# A minibinder against an actinomycete helix-turn-helix protein

The starting design is a helical minibinder of 94 residues that sits against its target, a helix-turn-helix domain-containing protein from Actinomycetes, mainly through helix 5. All structures and outcomes here come from prediction, and none has been tested at the bench.

Target sequence: MTRSNARRVVIGSMTIEDVMADLGIARSTFYEWRAKNRAPRCRRLPNGKIRVRIADYESWLDSLSEEAA

Starting design: SYMARAMAGESPGEKEARMERVRKKLRKQAEAYFRKNGIEPTPQLMADIMAIIFNDPKLLSAHFQSVEQGDDDQTNPLLAKAKHKLIKKMAAAQ

On binder helix 5, Pro77, Leu78, Lys81 and His84 cover a largely hydrophobic patch formed by target Leu23, Trp33, Tyr57, Trp60, Leu61 and Leu64. Binder Lys83 and Lys88 form salt bridges with target Asp22 and Glu58, while binder Tyr33, Lys36 and Asn76 hydrogen-bond to the target backbone from Asp22 to Gly24.

Each trial mutates the binder and is compared with the parent, the best design up to that point.

## Trial 1: D73N

With D73N, the modelled interaction gets weaker. Asp73, on binder helix 5, only grazes target Trp33, and the asparagine variant cannot be placed reliably. The mutation keeps the shape and removes a negative charge, so the charge may matter, though this faint contact does not explain why.

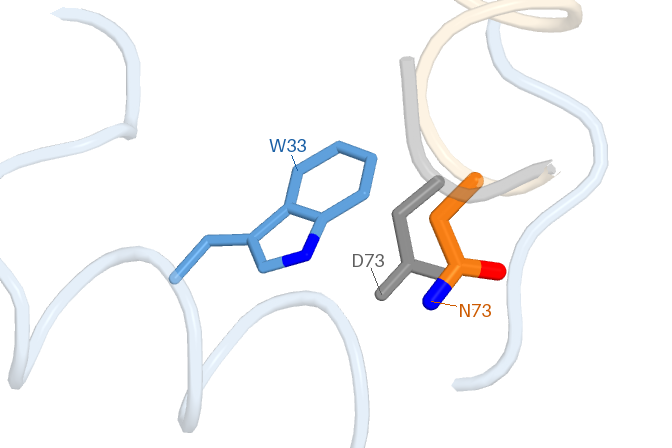
D73N beside target Trp33, with the old side chain in gray, the new one in orange and target residues in blue. Dashes in these pictures mark polar contacts in a single prediction; the text follows the consensus of the predictions, so the two can differ.

## Trial 2: N76W

N76W makes the modelled interaction much weaker. The small amide of Asn76, on helix 5, hydrogen-bonds to the backbone of target Leu23 and Gly24. With tryptophan, no dependable complex emerges, probably because the bulky ring cannot reproduce those close polar contacts.

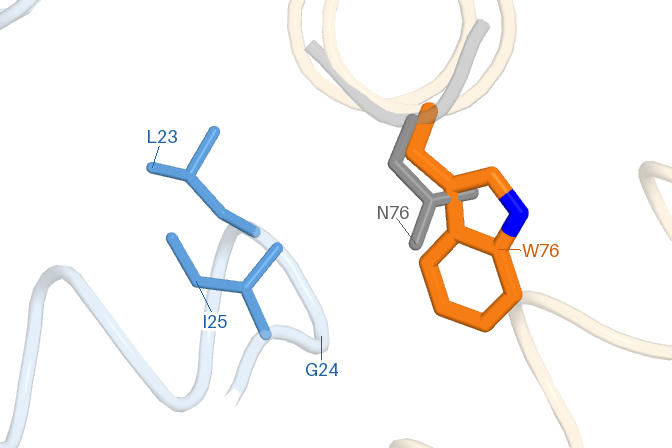
N76W laid onto the parent's pose, with target Leu23, Gly24 and Ile25.

## Trial 3: N37Q

The modelled interaction gets stronger with N37Q. Asn37, on helix 2, only brushes target Ala21, Asp22 and Gly24, whereas Gln37 hydrogen-bonds to the backbone of Ala21 and Asp22. One extra methylene seems to bring the amide within reach. Elsewhere, binder Asp71 gains a salt bridge to target Arg38 and binder Asp73 a hydrogen bond to target Trp33, while binder Lys81 loses hydrogen bonds to target Ser65 and the Asp62 backbone. This variant becomes the parent.

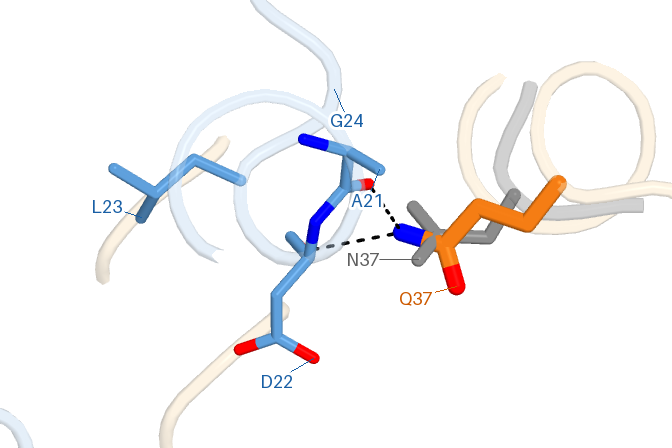
N37Q with target Ala21, Asp22, Leu23 and Gly24.

## Trial 4: Q37R

Q37R leaves the modelled interaction far weaker. It replaces the amide that bonds to the backbone of target Ala21 and Asp22, and the binder's position becomes uncertain. Arginine also donates hydrogen bonds, but may be too long for this gap.

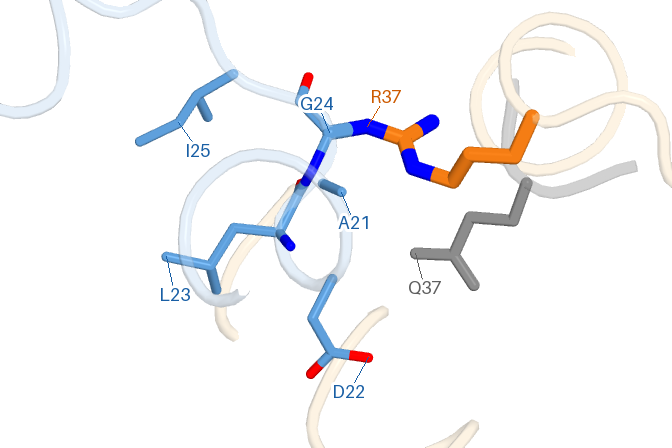
Q37R with the target stretch from Ala21 to Ile25.

## Trial 5: P77F

Under P77F, the modelled interaction weakens. Pro77, on helix 5, nestles against target Leu23, Trp33, Trp60 and Leu64, and phenylalanine keeps all but Leu64. Binder Asp73 gains contacts with target Ile25 and Thr29, and binder Gln37 rests against target Asp22. However, binder Lys36 leaves target Gly24 and the salt bridge to target Arg38 breaks. The larger ring appears to shift how the binder sits.

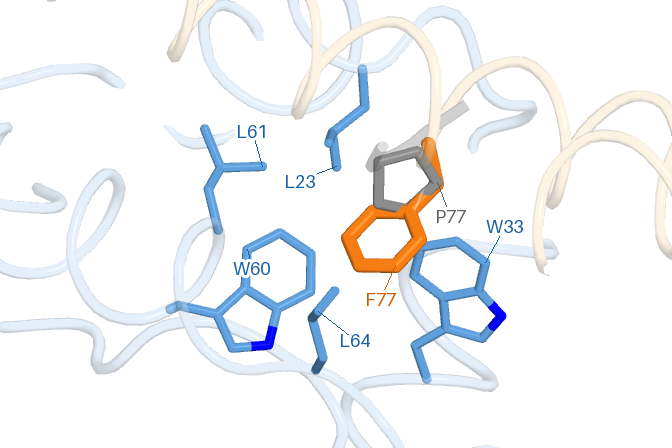
P77F among target Leu23, Trp33, Trp60, Leu61 and Leu64.

## Trial 6: A80I

A80I weakens the modelled interaction sharply. Ala80, on helix 5, lightly touches target Asp22, Leu23, Tyr57 and Leu61, and the isoleucine variant finds no convincing placement. What looks like a cavity to fill may have room for little more than a methyl group.

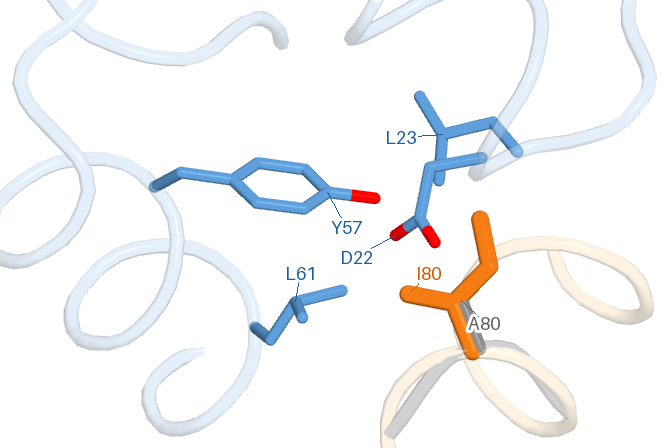
A80I laid onto the parent's pose, with target Asp22, Leu23, Tyr57 and Leu61.

## Trial 7: D71K

The modelled interaction becomes much weaker with D71K. Asp71, in a binder loop, forms a salt bridge with target Arg38, and the lysine variant has no trustworthy pose. Reversing the charge plausibly turns attraction into repulsion.

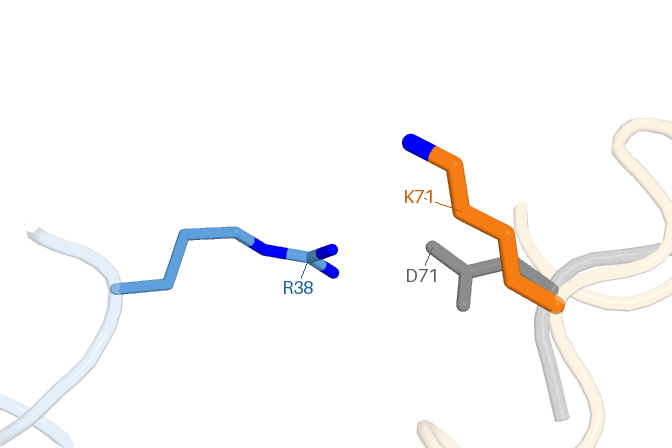
D71K laid onto the parent's pose, with target Arg38.

## Trial 8: Y33W

Y33W gives a far weaker modelled interaction. Binder Tyr33, on helix 2, hydrogen-bonds to the backbone of target Asp22 and leans on target Leu23. With tryptophan, the arrangement of the complex is unclear. Its ring is wider and holds its hydrogen-bond donor in a different place, which probably fits this spot poorly.

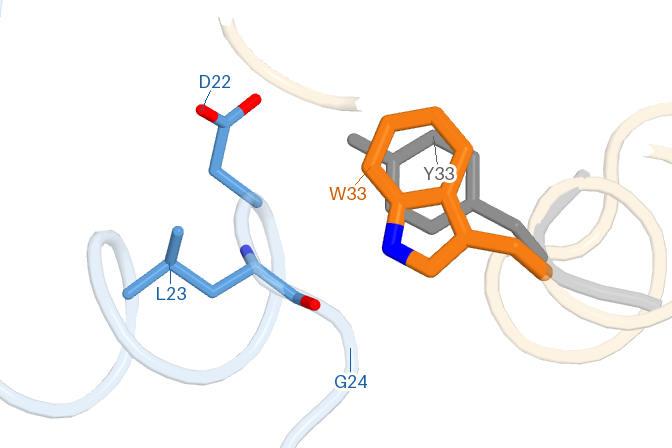
Y33W laid onto the parent's pose, with target Asp22, Leu23 and Gly24.

## Trial 9: Q65L

After Q65L, the modelled interaction is much weaker. Gln65, on helix 4, makes only glancing contact with Ala68 and Ala69 at the end of the target chain, yet the leucine variant cannot be positioned with confidence. The contacts do not account for so large an effect.

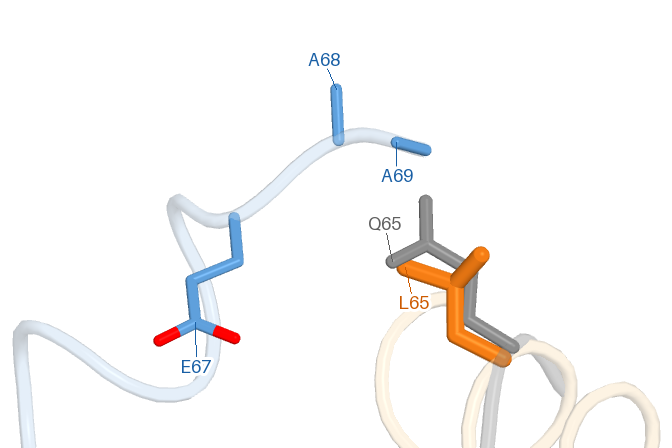
Q65L laid onto the parent's pose, with target Glu67, Ala68 and Ala69.

## Trial 10: Y33F

Y33F greatly weakens the modelled interaction. Phenylalanine keeps the ring that meets target Leu23 but lacks the hydroxyl that can bond to the target Asp22 backbone, and no reliable pose results. Taken with Y33W, this suggests that an aromatic ring alone is not enough.

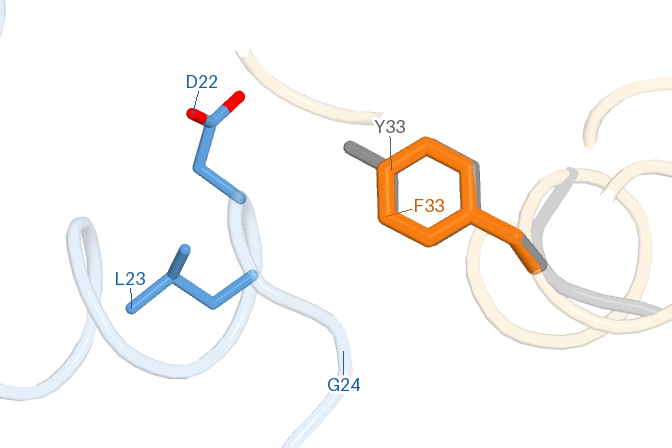
Y33F laid onto the parent's pose, with target Asp22, Leu23 and Gly24.

## Trial 11: K81L

K81L strengthens the modelled interaction. In the parent, Lys81 on helix 5 lies against target Leu61 and forms a salt bridge with target Asp62. Leucine gives up the bridge but touches both residues. Binder Pro77, Leu78 and Ala80 gain contacts with target Ile25, Leu64 and Leu23, respectively, although binder Asp71 loses target Arg38 and binder Asp73 loses target Trp33. Closer hydrophobic packing along the helix seems to outweigh the lost polar bonds. The parent now carries N37Q+K81L.

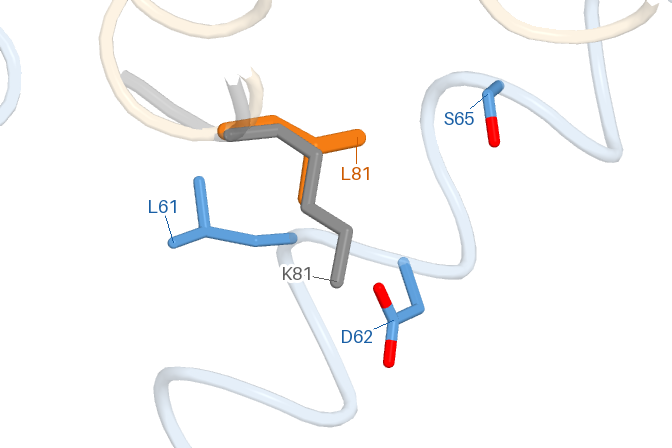
K81L with target Leu61, Asp62 and Ser65.

## Trial 12: L81T

With L81T, the modelled interaction gets far weaker. The parent's leucine covers target Leu61 and Asp62, while the threonine variant has no well-defined placement. Threonine is shorter, more polar and less favorable in helices, and any of these could contribute.

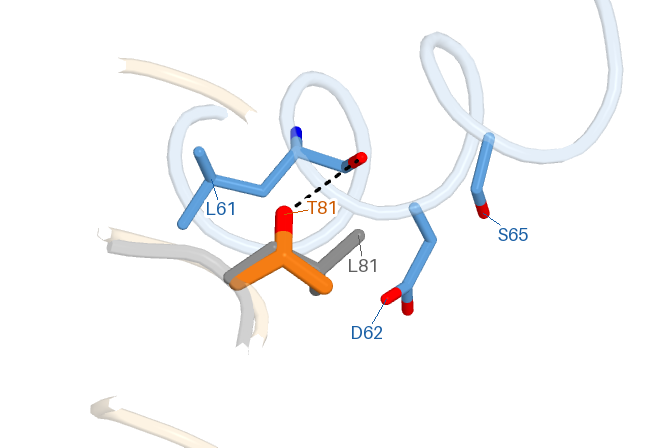
L81T with target Leu61, Asp62 and Ser65.

## Trial 13: L81W

L81W also makes the modelled interaction much weaker. Tryptophan keeps leucine's contacts with target Leu61 and Asp62 and adds a hydrogen bond to Asp62, with further contacts gained by binder Tyr33, Leu59 and Asn76. However, binder Pro77 parts from target Ile25, and binder Leu78 from target Leu64. The large ring may disturb the seating of helix 5 more than the new contacts can repay.

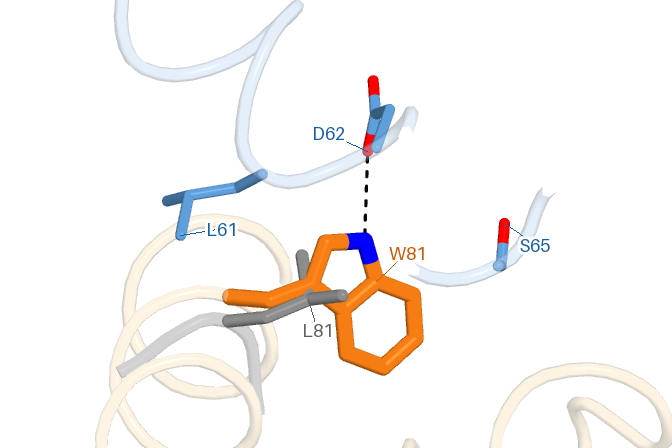
L81W with target Leu61, Asp62 and Ser65.

## Trial 14: L81M

The modelled interaction weakens greatly with L81M. Methionine is hydrophobic and close in size to the leucine that meets target Leu61 and Asp62, yet the pose becomes uncertain. Leucine's compact, branched shape may therefore matter beyond hydrophobicity alone.

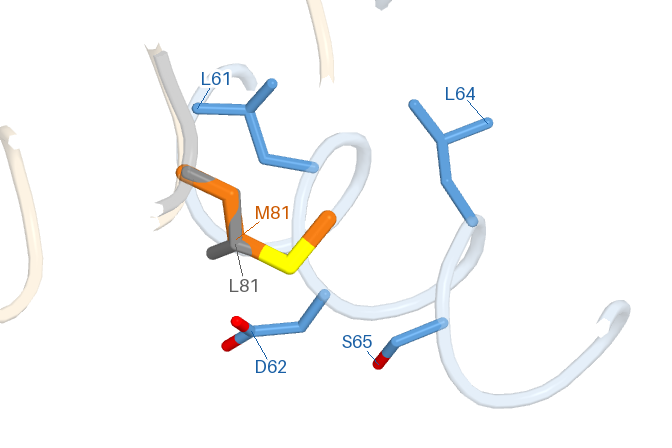
L81M with target Leu61, Asp62, Leu64 and Ser65.

## Trial 15: A80K

A80K produces a much weaker modelled interaction. Ala80 now rests on target Leu23, and lysine leaves the binder without a credible placement. Since isoleucine fares similarly here, lack of space is the simplest reading, perhaps compounded by burying a charge.

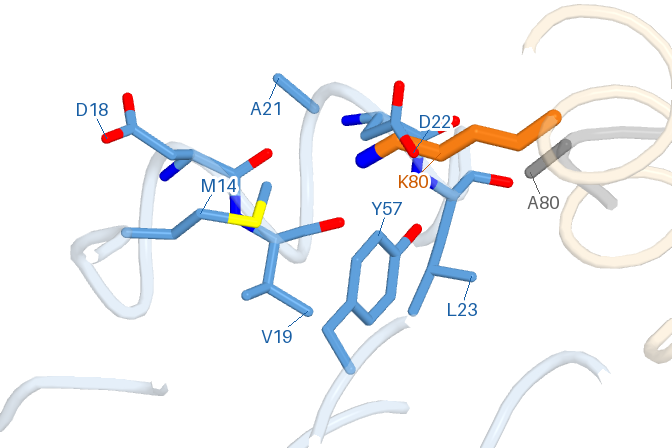
A80K laid onto the parent's pose, with target Met14, Asp18, Val19, Ala21, Asp22, Leu23 and Tyr57.

## Trial 16: P77A

With P77A, the modelled interaction gets much stronger. Pro77 touches target Leu23, Ile25 and Trp33, and alanine keeps only Trp33, but binder Asp73 now settles against Ile25 and Trp33. The smaller side chain may let this end of helix 5 sit closer, and alanine also restores a backbone NH that proline lacks. The parent now carries N37Q+P77A+K81L.

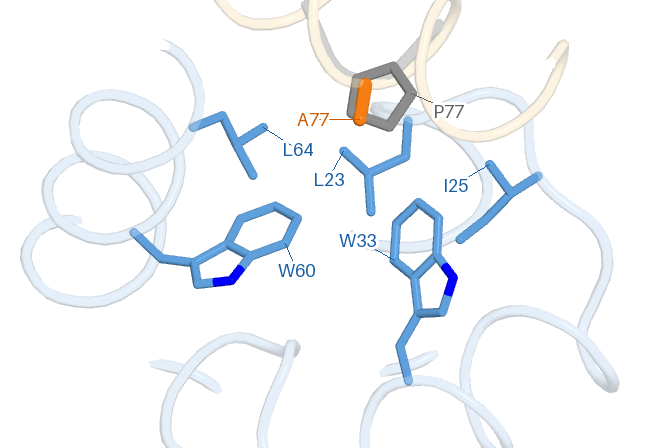
P77A among target Leu23, Ile25, Trp33, Trp60 and Leu64.

## Trial 17: A77V

A77V makes the modelled interaction far weaker. Valine touches target Trp33 as alanine does, but binder Asp73 loses its contact with that ring, while binder Tyr33 gains one with target Asp22. As with proline and phenylalanine, anything larger than a methyl group seems to suit this position less well.

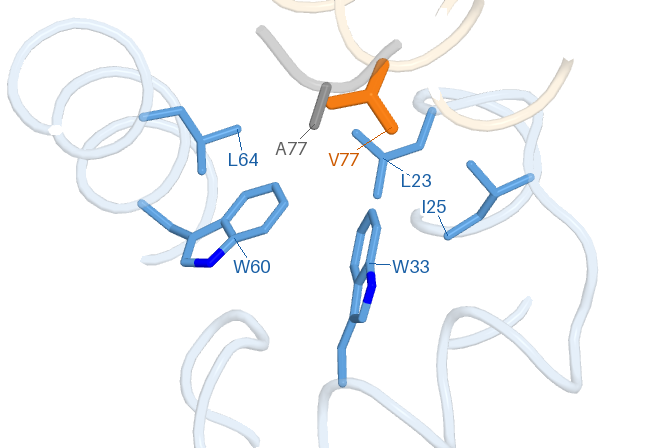
A77V among target Leu23, Ile25, Trp33, Trp60 and Leu64.

## The final design

The best design overall is N37Q+P77A+K81L. Its interface is predicted with confidence, and its modelled interaction is far stronger than that of the starting design.

Final sequence: SYMARAMAGESPGEKEARMERVRKKLRKQAEAYFRKQGIEPTPQLMADIMAIIFNDPKLLSAHFQSVEQGDDDQTNALLALAKHKLIKKMAAAQ

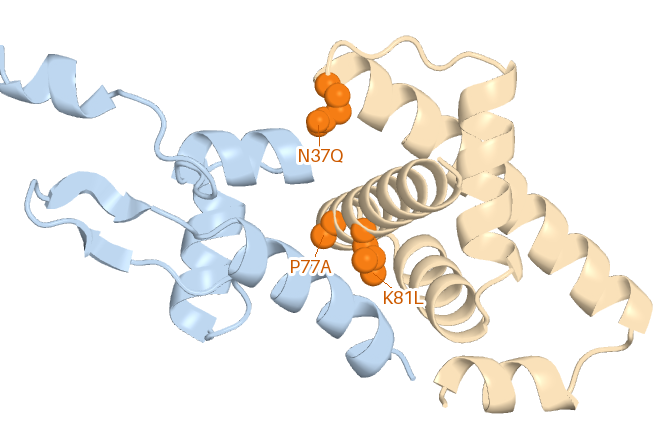
The whole final complex, with the target in pale blue, the binder in pale orange and the side chains that differ from the start as orange spheres.

## What the target wants from a binder

The predictions favor a closely seated helix 5, with alanine at binder positions 77 and 80, facing target Trp33 and Leu23, and leucine at 81, over target Leu61 and Asp62. Binder Leu78 and His84 extend this surface to target Leu64 and Tyr57, though neither is varied here.

Beside this patch, the models favor polar side chains of the right reach for the target backbone: binder Tyr33 for Asp22, Gln37 for Ala21 and Asn76 for Gly24. They also prefer aspartate at binder position 73, which ends up against target Ile25, Thr29 and Trp33 and hydrogen-bonds to Thr29. Binder Lys58, Lys83 and Lys88 pair with target Glu66, Asp22 and Glu58, but their individual contributions are untested.

The predictions argue against added bulk at binder positions 76, 77 and 80, arginine at 37, losing the tyrosine hydroxyl at 33, and threonine, methionine or tryptophan at 81. They also disfavor lysine at 71, even though the Asp71 salt bridge is absent from the final model, and leucine at 65, for reasons that remain unclear. Overall, they favor a snug fit of the whole helix over extra contacts from any one side chain.